# Recognition of NapD by a minibinder

The target is the chaperone NapD from Pseudomonadota.

Target sequence: MHISGVIVHARPERAAQVHERLAAIDGVEVHSSDVEGKLIVTLEKEDEKTTVDAFGLLNELPDVLAATMVYHHFEPESDSI

Starting binder sequence: STVTVYAGIFRQLNENGERERNIAVMATRDRESVFKVQPVNASDGETVDVTVTFDDGTTVTLTVTIYDRDDDDDRRFDVTADADAPNVRIIQ

Co-folded model of the target and the binder:
Amino acid sequence: MHISGVIVHARPERAAQVHERLAAIDGVEVHSSDVEGKLIVTLEKEDEKTTVDAFGLLNELPDVLAATMVYHHFEPESDSI
Amino acid sequence: STVTVYAGIFRQLNENGERERNIAVMATRDRESVFKVQPVNASDGETVDVTVTFDDGTTVTLTVTIYDRDDDDDRRFDVTADADAPNVRIIQ
Repeated sequence: MHISGVIVHARPERAAQVHERLAAIDGVEVHSSDVEGKLIVTLEKEDEKTTVDAFGLLNELPDVLAATMVYHHFEPESDSI
Repeated sequence: STVTVYAGIFRQLNENGERERNIAVMATRDRESVFKVQPVNASDGETVDVTVTFDDGTTVTLTVTIYDRDDDDDRRFDVTADADAPNVRIIQ
């Protein structure tokens, strides 16, 4: 399980639309946004592939200037059994 | 321990309003993960190297070969690990 913190920088005038698009992505949650177009999101995915692919998707959304991963947490689920 | 690696290519808007190709790499081992993004300035058939470094100084170098073609399964590149990166598993 991977939980990542991402700062998404959107065009300020389009931040509400970017928020909606982000919230519609599986495993993405928007925690805050401001008038300057900075959105703080978490990305929760099961493995490295889905994490990296989702991160790439965030960068390619309309009106997104850039996305920066500011932390990531890897918790192995290979569990005890 | 095994190092698991995945790389993905995406385009990001630069300050000139142009889409610029980048590669993102995640490498994990045990409970440590390393994430790196760098620009890709390679044409079809060319390669670029991406090196990730863990906290203890261990490095993994990936050679990424770029393809310039339309592909439905999102496979626009191939990734191989350097011979000096033992126990590396690359996810496709």

All structures and binding outcomes described here are predicted, not measured.

## The first strand and the loop at positions 30 and 31

The first mutant changes binder aspartate 30 to glycine and arginine 31 to methionine. Both loop residues only graze target Phe74 and Pro76. The predicted interface is about as good as that of the starting design, which remains the reference, the design on which mutations are made. Met31 settles against target Pro76, but this nonpolar contact apparently adds little.

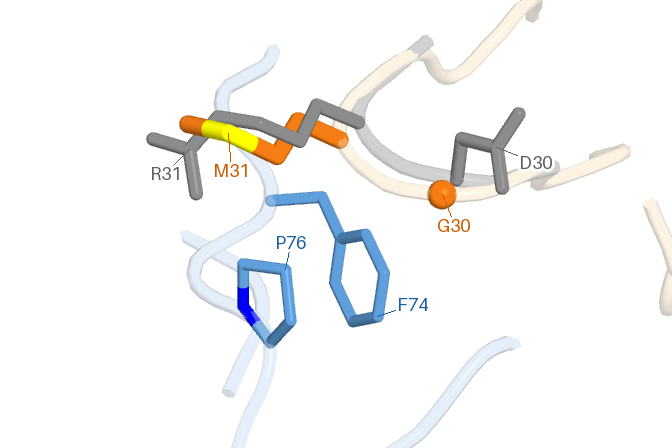
Aspartate 30 to glycine and arginine 31 to methionine near target Phe74 and Pro76, with old side chains gray, new ones orange and target residues blue. The close-ups each come from a single predicted structure, whose polar contacts are dashed; some don't hold up in repeat predictions, and the text doesn't count them.

The next mutant changes glutamine 12 to serine and arginine 19 to asparagine. Binder Gln12 hydrogen-bonds to target Asn59 and rests against Ala66, while binder Arg19 brushes target Glu60. This mutant is predicted to bind far worse. No reliable pose emerges, but both replacements are shorter and may fail to reach the target.

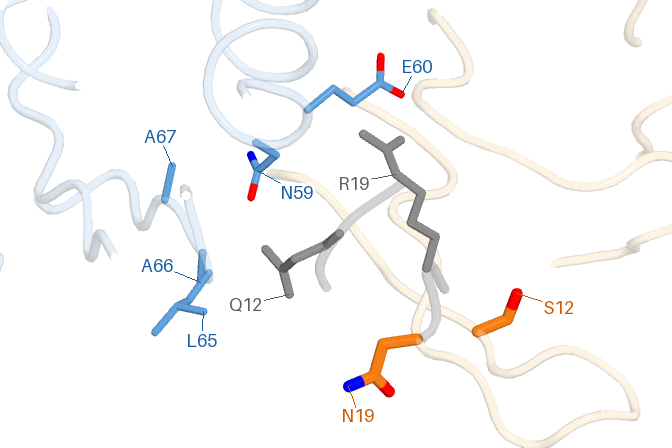
Glutamine 12 to serine and arginine 19 to asparagine, overlaid on the reference pose near target Asn59, Glu60 and Ala66.

Phenylalanine 10 to arginine is paired with glutamate 32 to asparagine. Binder Phe10 lies across Phe55, Gly56, Asn59 and Glu60 of a target helix; binder Glu32 skims target Phe74. Set against the reference, predicted binding is far inferior, with no dependable pose. Glycine leaves an open patch on a helix, which a flat ring probably covers better than a flexible, charged chain.

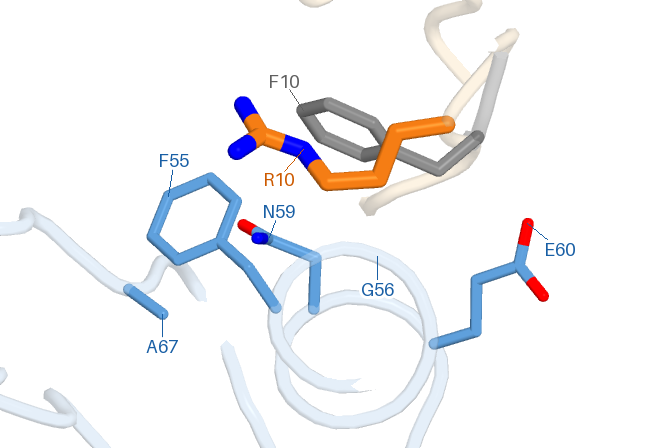
Phenylalanine 10 to arginine, overlaid on the reference pose near target Phe55, Gly56, Asn59 and Glu60.

Aspartate 30 to isoleucine and glutamine 92 to glutamate alter marginal contacts, the former with target Phe74 and Pro76, the latter with target Lys49. Together they are a large predicted loss for binding. The model cannot place the binder with confidence, and such faint original contacts do not explain why.

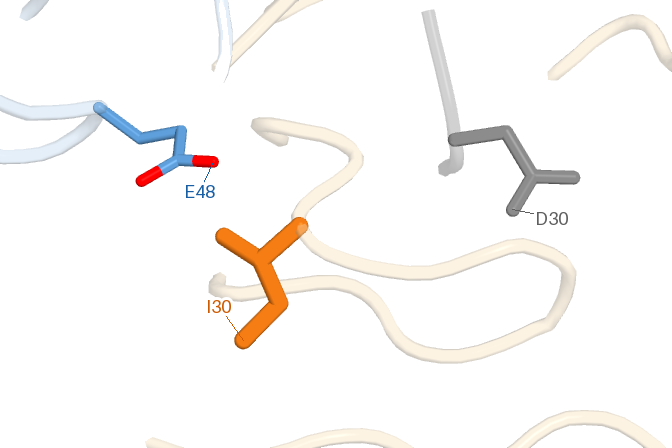
Aspartate 30 to isoleucine, overlaid on the reference pose with target Glu48.

Alanine 7 to proline and leucine 13 to tyrosine both fall in the binder's first strand, where Ala7 grazes target Val52 and Leu13 leans on target Leu65. The mutant is modelled as a far worse binder than the reference, and its position is uncertain. Proline lacks a backbone amide hydrogen and may disrupt the strand, while tyrosine may be too bulky beside Leu65.

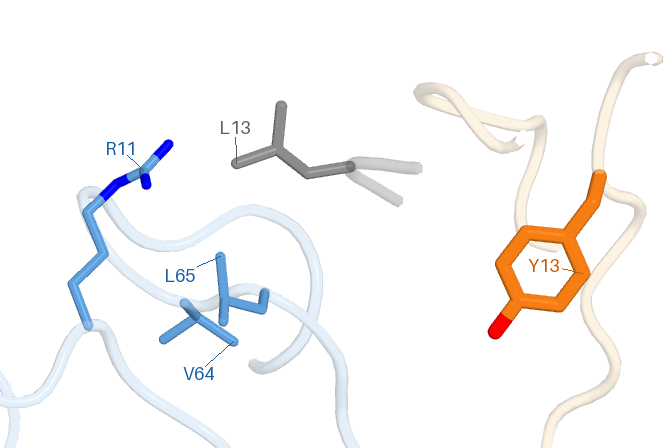
Leucine 13 to tyrosine, overlaid on the reference pose near target Arg11, Val64 and Leu65.

## The target helix around Val52

Tyrosine 6 to arginine comes with methionine 26 to isoleucine. Binder Tyr6 covers target Glu48, Lys49, Val52 and Asp53, hydrogen-bonding to Lys49 and Asp53; binder Met26 meets target Glu48 and Thr51. The predicted interface is far worse than that of the reference. No trustworthy contacts emerge. Arginine may be a poor substitute for a ring that both packs and hydrogen-bonds, and branched isoleucine lacks methionine's reach.

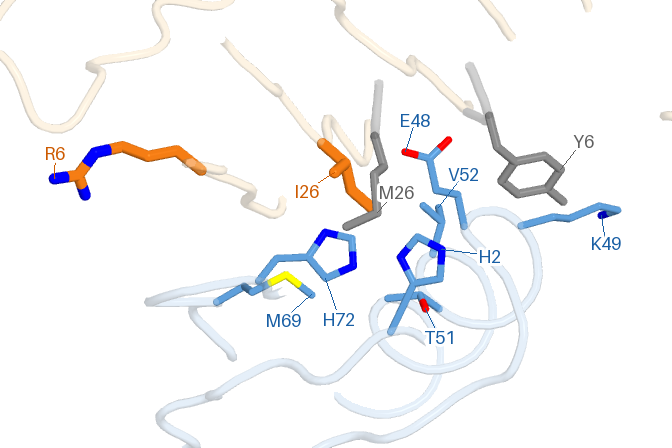
Tyrosine 6 to arginine and methionine 26 to isoleucine near target Glu48, Lys49, Thr51 and Val52.

Tyrosine 6 to glutamate and phenylalanine 10 to glycine replace the rings lying along the target helix, around Val52 and Gly56 respectively. The mutant is expected to bind far worse, and it finds no settled pose. Lost aromatic packing is the likely cause, perhaps compounded by a new negative charge near target Glu48 and Asp53.

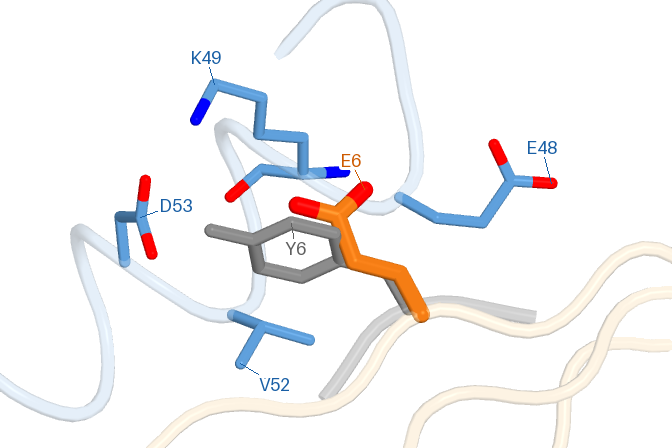
Tyrosine 6 to glutamate, overlaid on the reference pose near target Glu48, Lys49, Val52 and Asp53.

Another mutant changes alanine 7 to phenylalanine and alanine 24 to tryptophan. Both alanines lightly touch target Val52, and Ala24 also grazes target Phe55. Compared with the reference, computed binding is greatly inferior. The binder has no clear placement, possibly because large rings here hold its sheet away from the target helix.

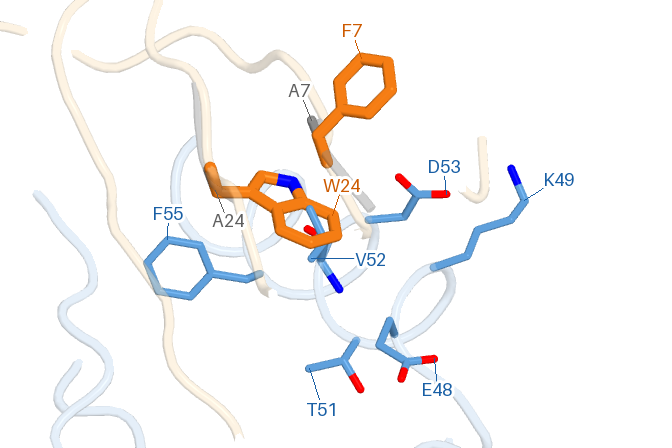
Alanine 7 to phenylalanine and alanine 24 to tryptophan, overlaid on the reference pose near target Val52 and Phe55.

## The target's helix and neighboring strand

Glutamine 12 to arginine is combined with arginine 31 to glutamate. Binder Gln12 contacts target Asn59 and Ala66, and binder Arg31 brushes target Phe74 and Pro76. The pair is a predicted gain for binding, and this mutant becomes the reference. Arg12 keeps the hydrogen bond to Asn59 and the packing on Ala66, and adds a hydrogen bond to the backbone of target Ala67. Glu31 only skims Phe74, and binder Phe10 loses its packing against target Glu60. Arginine's long reach and hydrogen-bond donors plausibly help, although neither mutation is tested alone.

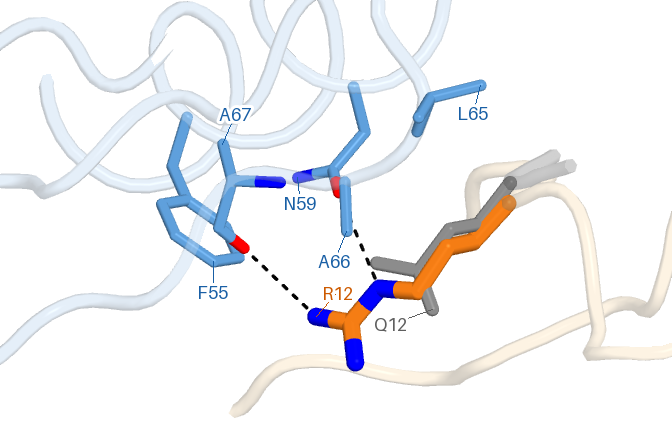
Glutamine 12 to arginine near target Asn59, Ala66 and Ala67.

Alanine 24 to valine accompanies phenylalanine 35 to tryptophan. Binder Ala24 grazes target Val52 and Phe55, while binder Phe35 sits against target Phe55, Met69 and His72. The mutant is predicted to be a far worse binder than the reference. Val24 now presses on Phe55, while Trp35 trades that residue for target Thr51 and Val52 and hydrogen-bonds to His72. Binder Tyr6 gains a hydrogen bond to target Glu48 but loses its Val52 packing and Asp53 hydrogen bond. The extra bulk seems to make new contacts at the expense of the existing fit.

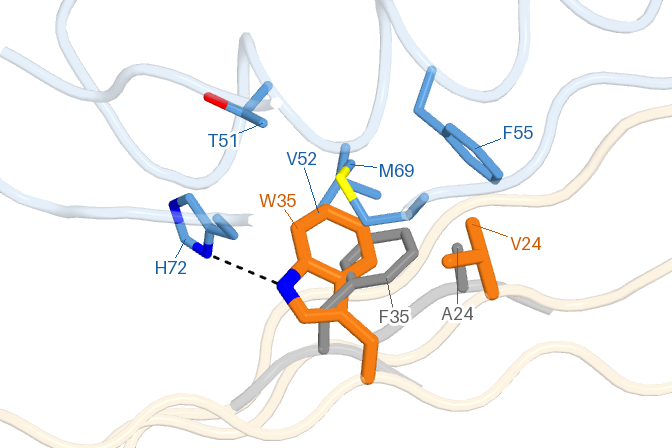
Alanine 24 to valine and phenylalanine 35 to tryptophan near target Thr51, Val52, Phe55, Met69 and His72.

Tyrosine 6 to glycine and isoleucine 91 to tryptophan affect residues that both rest on target Glu48 and Lys49, with the tyrosine extending to Val52 and Asp53. The modelled interface is far poorer than the reference's, and its geometry is unreliable. Glycine probably leaves a gap that the tryptophan cannot fill from another strand.

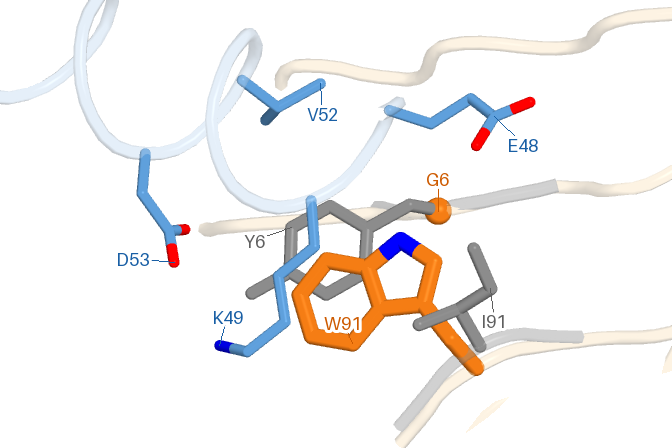
Tyrosine 6 to glycine and isoleucine 91 to tryptophan, overlaid on the reference pose near target Glu48, Lys49, Val52 and Asp53.

Phenylalanine 10 to methionine and phenylalanine 35 to asparagine replace binder rings that share target Phe55 as a partner. The mutant is predicted to bind far more weakly, without a convincing pose. Phe55 appears to favor aromatic neighbors, though the pair cannot show whether methionine alone would serve.

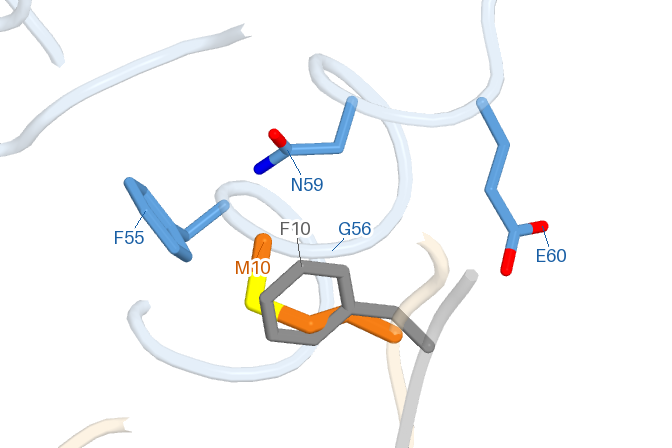
Phenylalanine 10 to methionine, overlaid on the reference pose near target Phe55, Gly56 and Asn59.

Phenylalanine 10 to glutamine is tried with glutamate 32 to methionine. The ring covers target Phe55, Gly56 and Asn59, and the glutamate scarcely reaches target Phe74. Beside the reference, predicted binding is much inferior. The complex is poorly defined, but a polar amide is probably a weak replacement for the broad nonpolar face of Phe10.

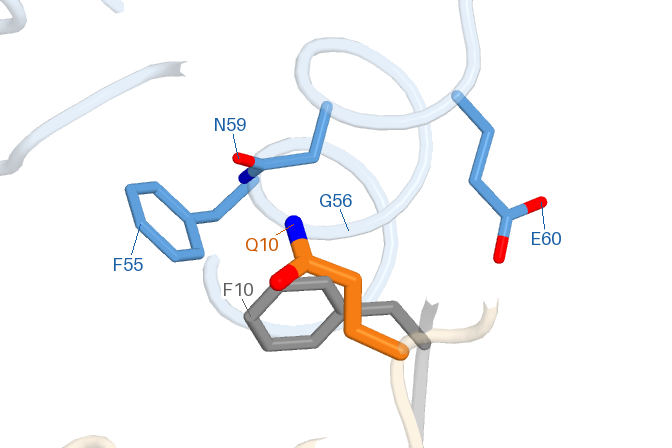
Phenylalanine 10 to glutamine, overlaid on the reference pose near target Phe55, Gly56 and Asn59.

Leucine 13 to alanine comes with alanine 85 to glutamine. Binder Leu13 leans on target Leu65, whereas binder Ala85 lies in a loop without lasting target contact. The combination is a computed gain for binding and becomes the reference. Ala13 still touches Leu65 and now forms a backbone-to-backbone hydrogen bond with it; Gln85 gains no stable contact. Binder Phe10 regains target Glu60, binder Ser33 trades its hydrogen bond to target His72 for packing on Phe74, and some packing on target Glu48 and Lys49 is lost. A smaller side chain may let the strands approach, though an indirect contribution from Gln85 remains possible.

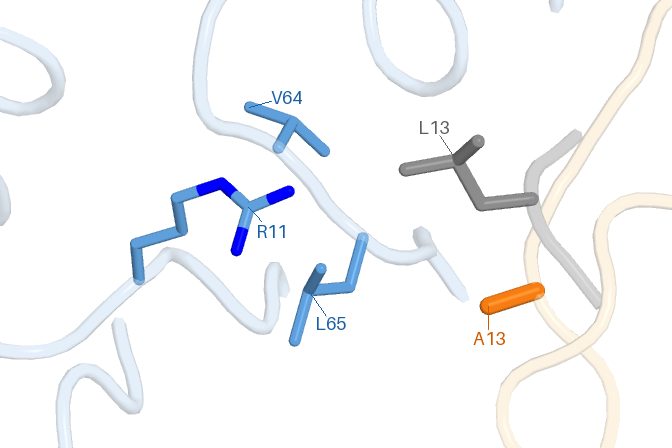
Leucine 13 to alanine near target Arg11, Val64 and Leu65.

Phenylalanine 10 to glutamine is now paired with glutamate 31 to lysine. In this reference, Phe10 spans target Phe55, Gly56, Asn59 and Glu60, and binder Glu31 rests on target Pro76. The mutant is expected to be a far worse binder, and no secure pose appears. Earlier designs tolerate a positive charge at position 31, whereas every mutant lacking Phe10 fares badly, so the missing ring is the likelier cause.

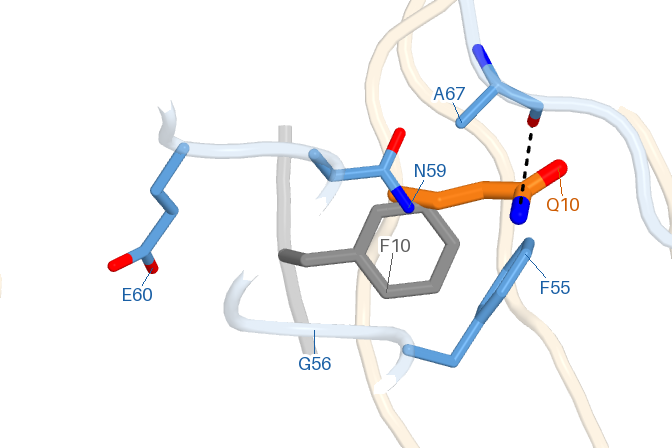
Phenylalanine 10 to glutamine near target Phe55, Gly56, Asn59, Glu60 and Ala67.

Alanine 13 to glycine joins phenylalanine 35 to glutamine. Binder Ala13 packs and hydrogen-bonds with target Leu65, and binder Phe35 lies against target Phe55 and Met69. The computed interface falls far below that of the reference. Gly13 keeps the backbone bond but loses the packing, and Gln35 retains only Met69. A salt bridge appears between binder Arg75 and target Glu60, yet apparently cannot make up for the lost nonpolar contact.

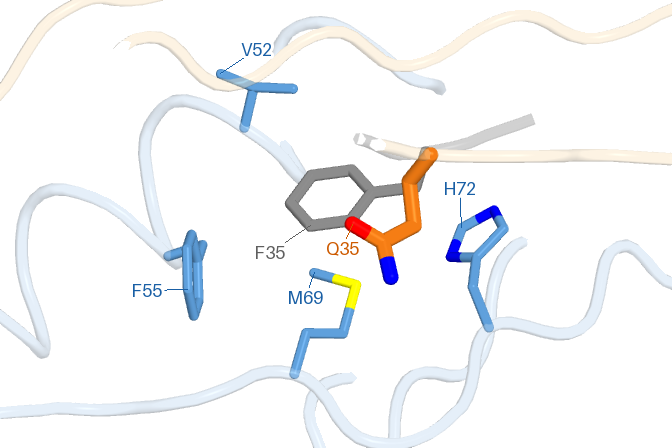
Phenylalanine 35 to glutamine near target Val52, Phe55, Met69 and His72.

## The polar flanks around target Asp53 and His72

Glycine 8 to arginine is combined with valine 60 to leucine. Binder Gly8 just reaches target Val52, and binder Val60 has no persistent target contact. Set against the reference, predicted binding is superior, and both mutations are carried forward. Arg8 lies along target Val52, Asp53 and Leu57 and forms a salt bridge with Asp53. Binder Met26 and Phe35 also close onto Val52. Arginine seems suited to this site, offering a hydrocarbon stem to the nonpolar residues and a positive tip to the acid, although Leu60 could contribute through the binder's fold.

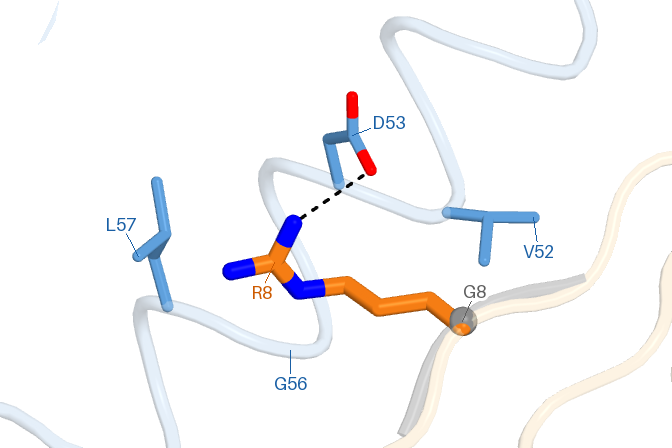
Glycine 8 to arginine near target Val52, Asp53, Gly56 and Leu57.

Arginine 19 to leucine accompanies serine 33 to threonine. Binder Arg19 now hydrogen-bonds to the backbone of target Asn59, and binder Ser33 rests on target Phe74. The pair is a large predicted loss for binding. Leu19 makes no lasting contact, while Thr33 shifts to target His72, packing against it and hydrogen-bonding through its own backbone. Binder Met26, Phe35 and Gln92 lose contacts with target His72, Val52 and Lys49, respectively. The missing arginine bond, the altered seating or both may be responsible.

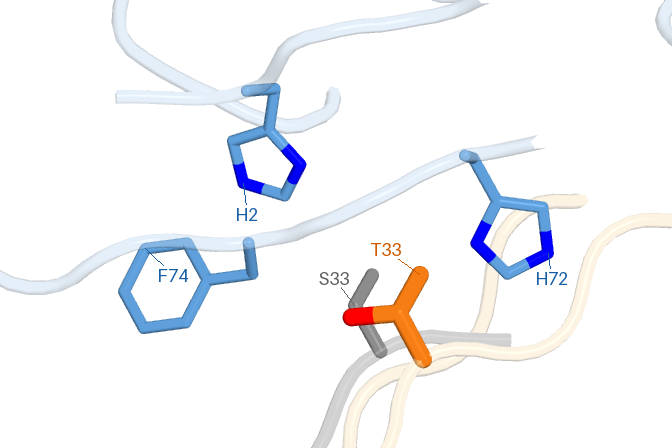
Serine 33 to threonine near target His2, His72 and Phe74.

Tyrosine 6 to glutamate is paired with arginine 8 to histidine. Both original residues cover target Val52 and engage Asp53, the tyrosine by a hydrogen bond and the arginine by a salt bridge. The mutant is predicted to bind far worse and cannot be placed reliably. Glutamate probably repels Asp53, and histidine, shorter and mostly uncharged, is unlikely to preserve the salt bridge.

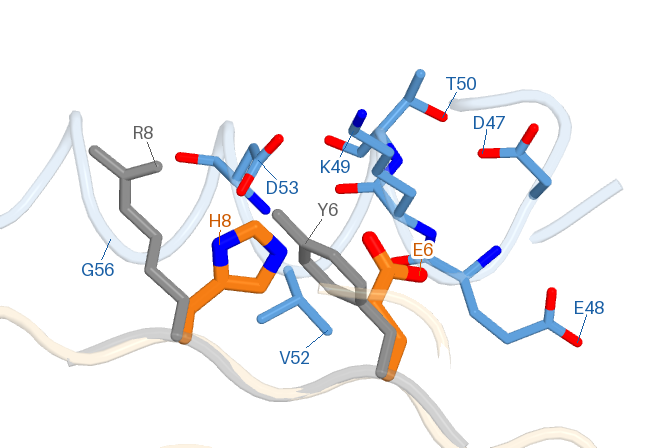
Tyrosine 6 to glutamate and arginine 8 to histidine, overlaid on the reference pose near target Glu48, Lys49, Val52 and Asp53.

## The interface as a whole

The best design combines glycine 8 to arginine, glutamine 12 to arginine, leucine 13 to alanine, arginine 31 to glutamate, valine 60 to leucine and alanine 85 to glutamine. It is predicted to bind far better than the starting design, with a confidently modelled interface.

Final binder sequence: STVTVYARIFRRANENGERERNIAVMATRDEESVFKVQPVNASDGETVDVTVTFDDGTTLTLTVTIYDRDDDDDRRFDVTADADQPNVRIIQ

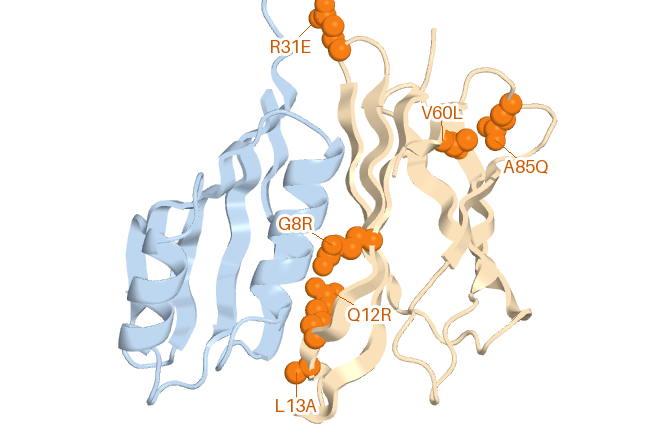
The final complex, with NapD pale blue, the binder pale orange and side chains that differ from the start as orange spheres.

The predictions favor a binder whose first strand carries much of the interface, although paired mutations make each positional preference an inference. Aromatic rings suit the target helix: binder Tyr6 near target Val52 and Asp53, and binder Phe10 and Phe35 around target Phe55. Binder Met26 adds flexible nonpolar packing. Long hydrogen-bond donors suit the margins, with arginines at binder positions 8, 12 and 19 reaching target Asp53 and the backbones of Ala67 and Asn59. At binder position 13, alanine permits backbone pairing with target Leu65 while keeping some packing.

The predictions disfavor removing those rings, placing an acid at binder position 6, introducing proline into the first strand, or adding bulk at positions 7, 24 and 35. New contacts appear most useful when they extend the aromatic center of the interface and leave its fit intact.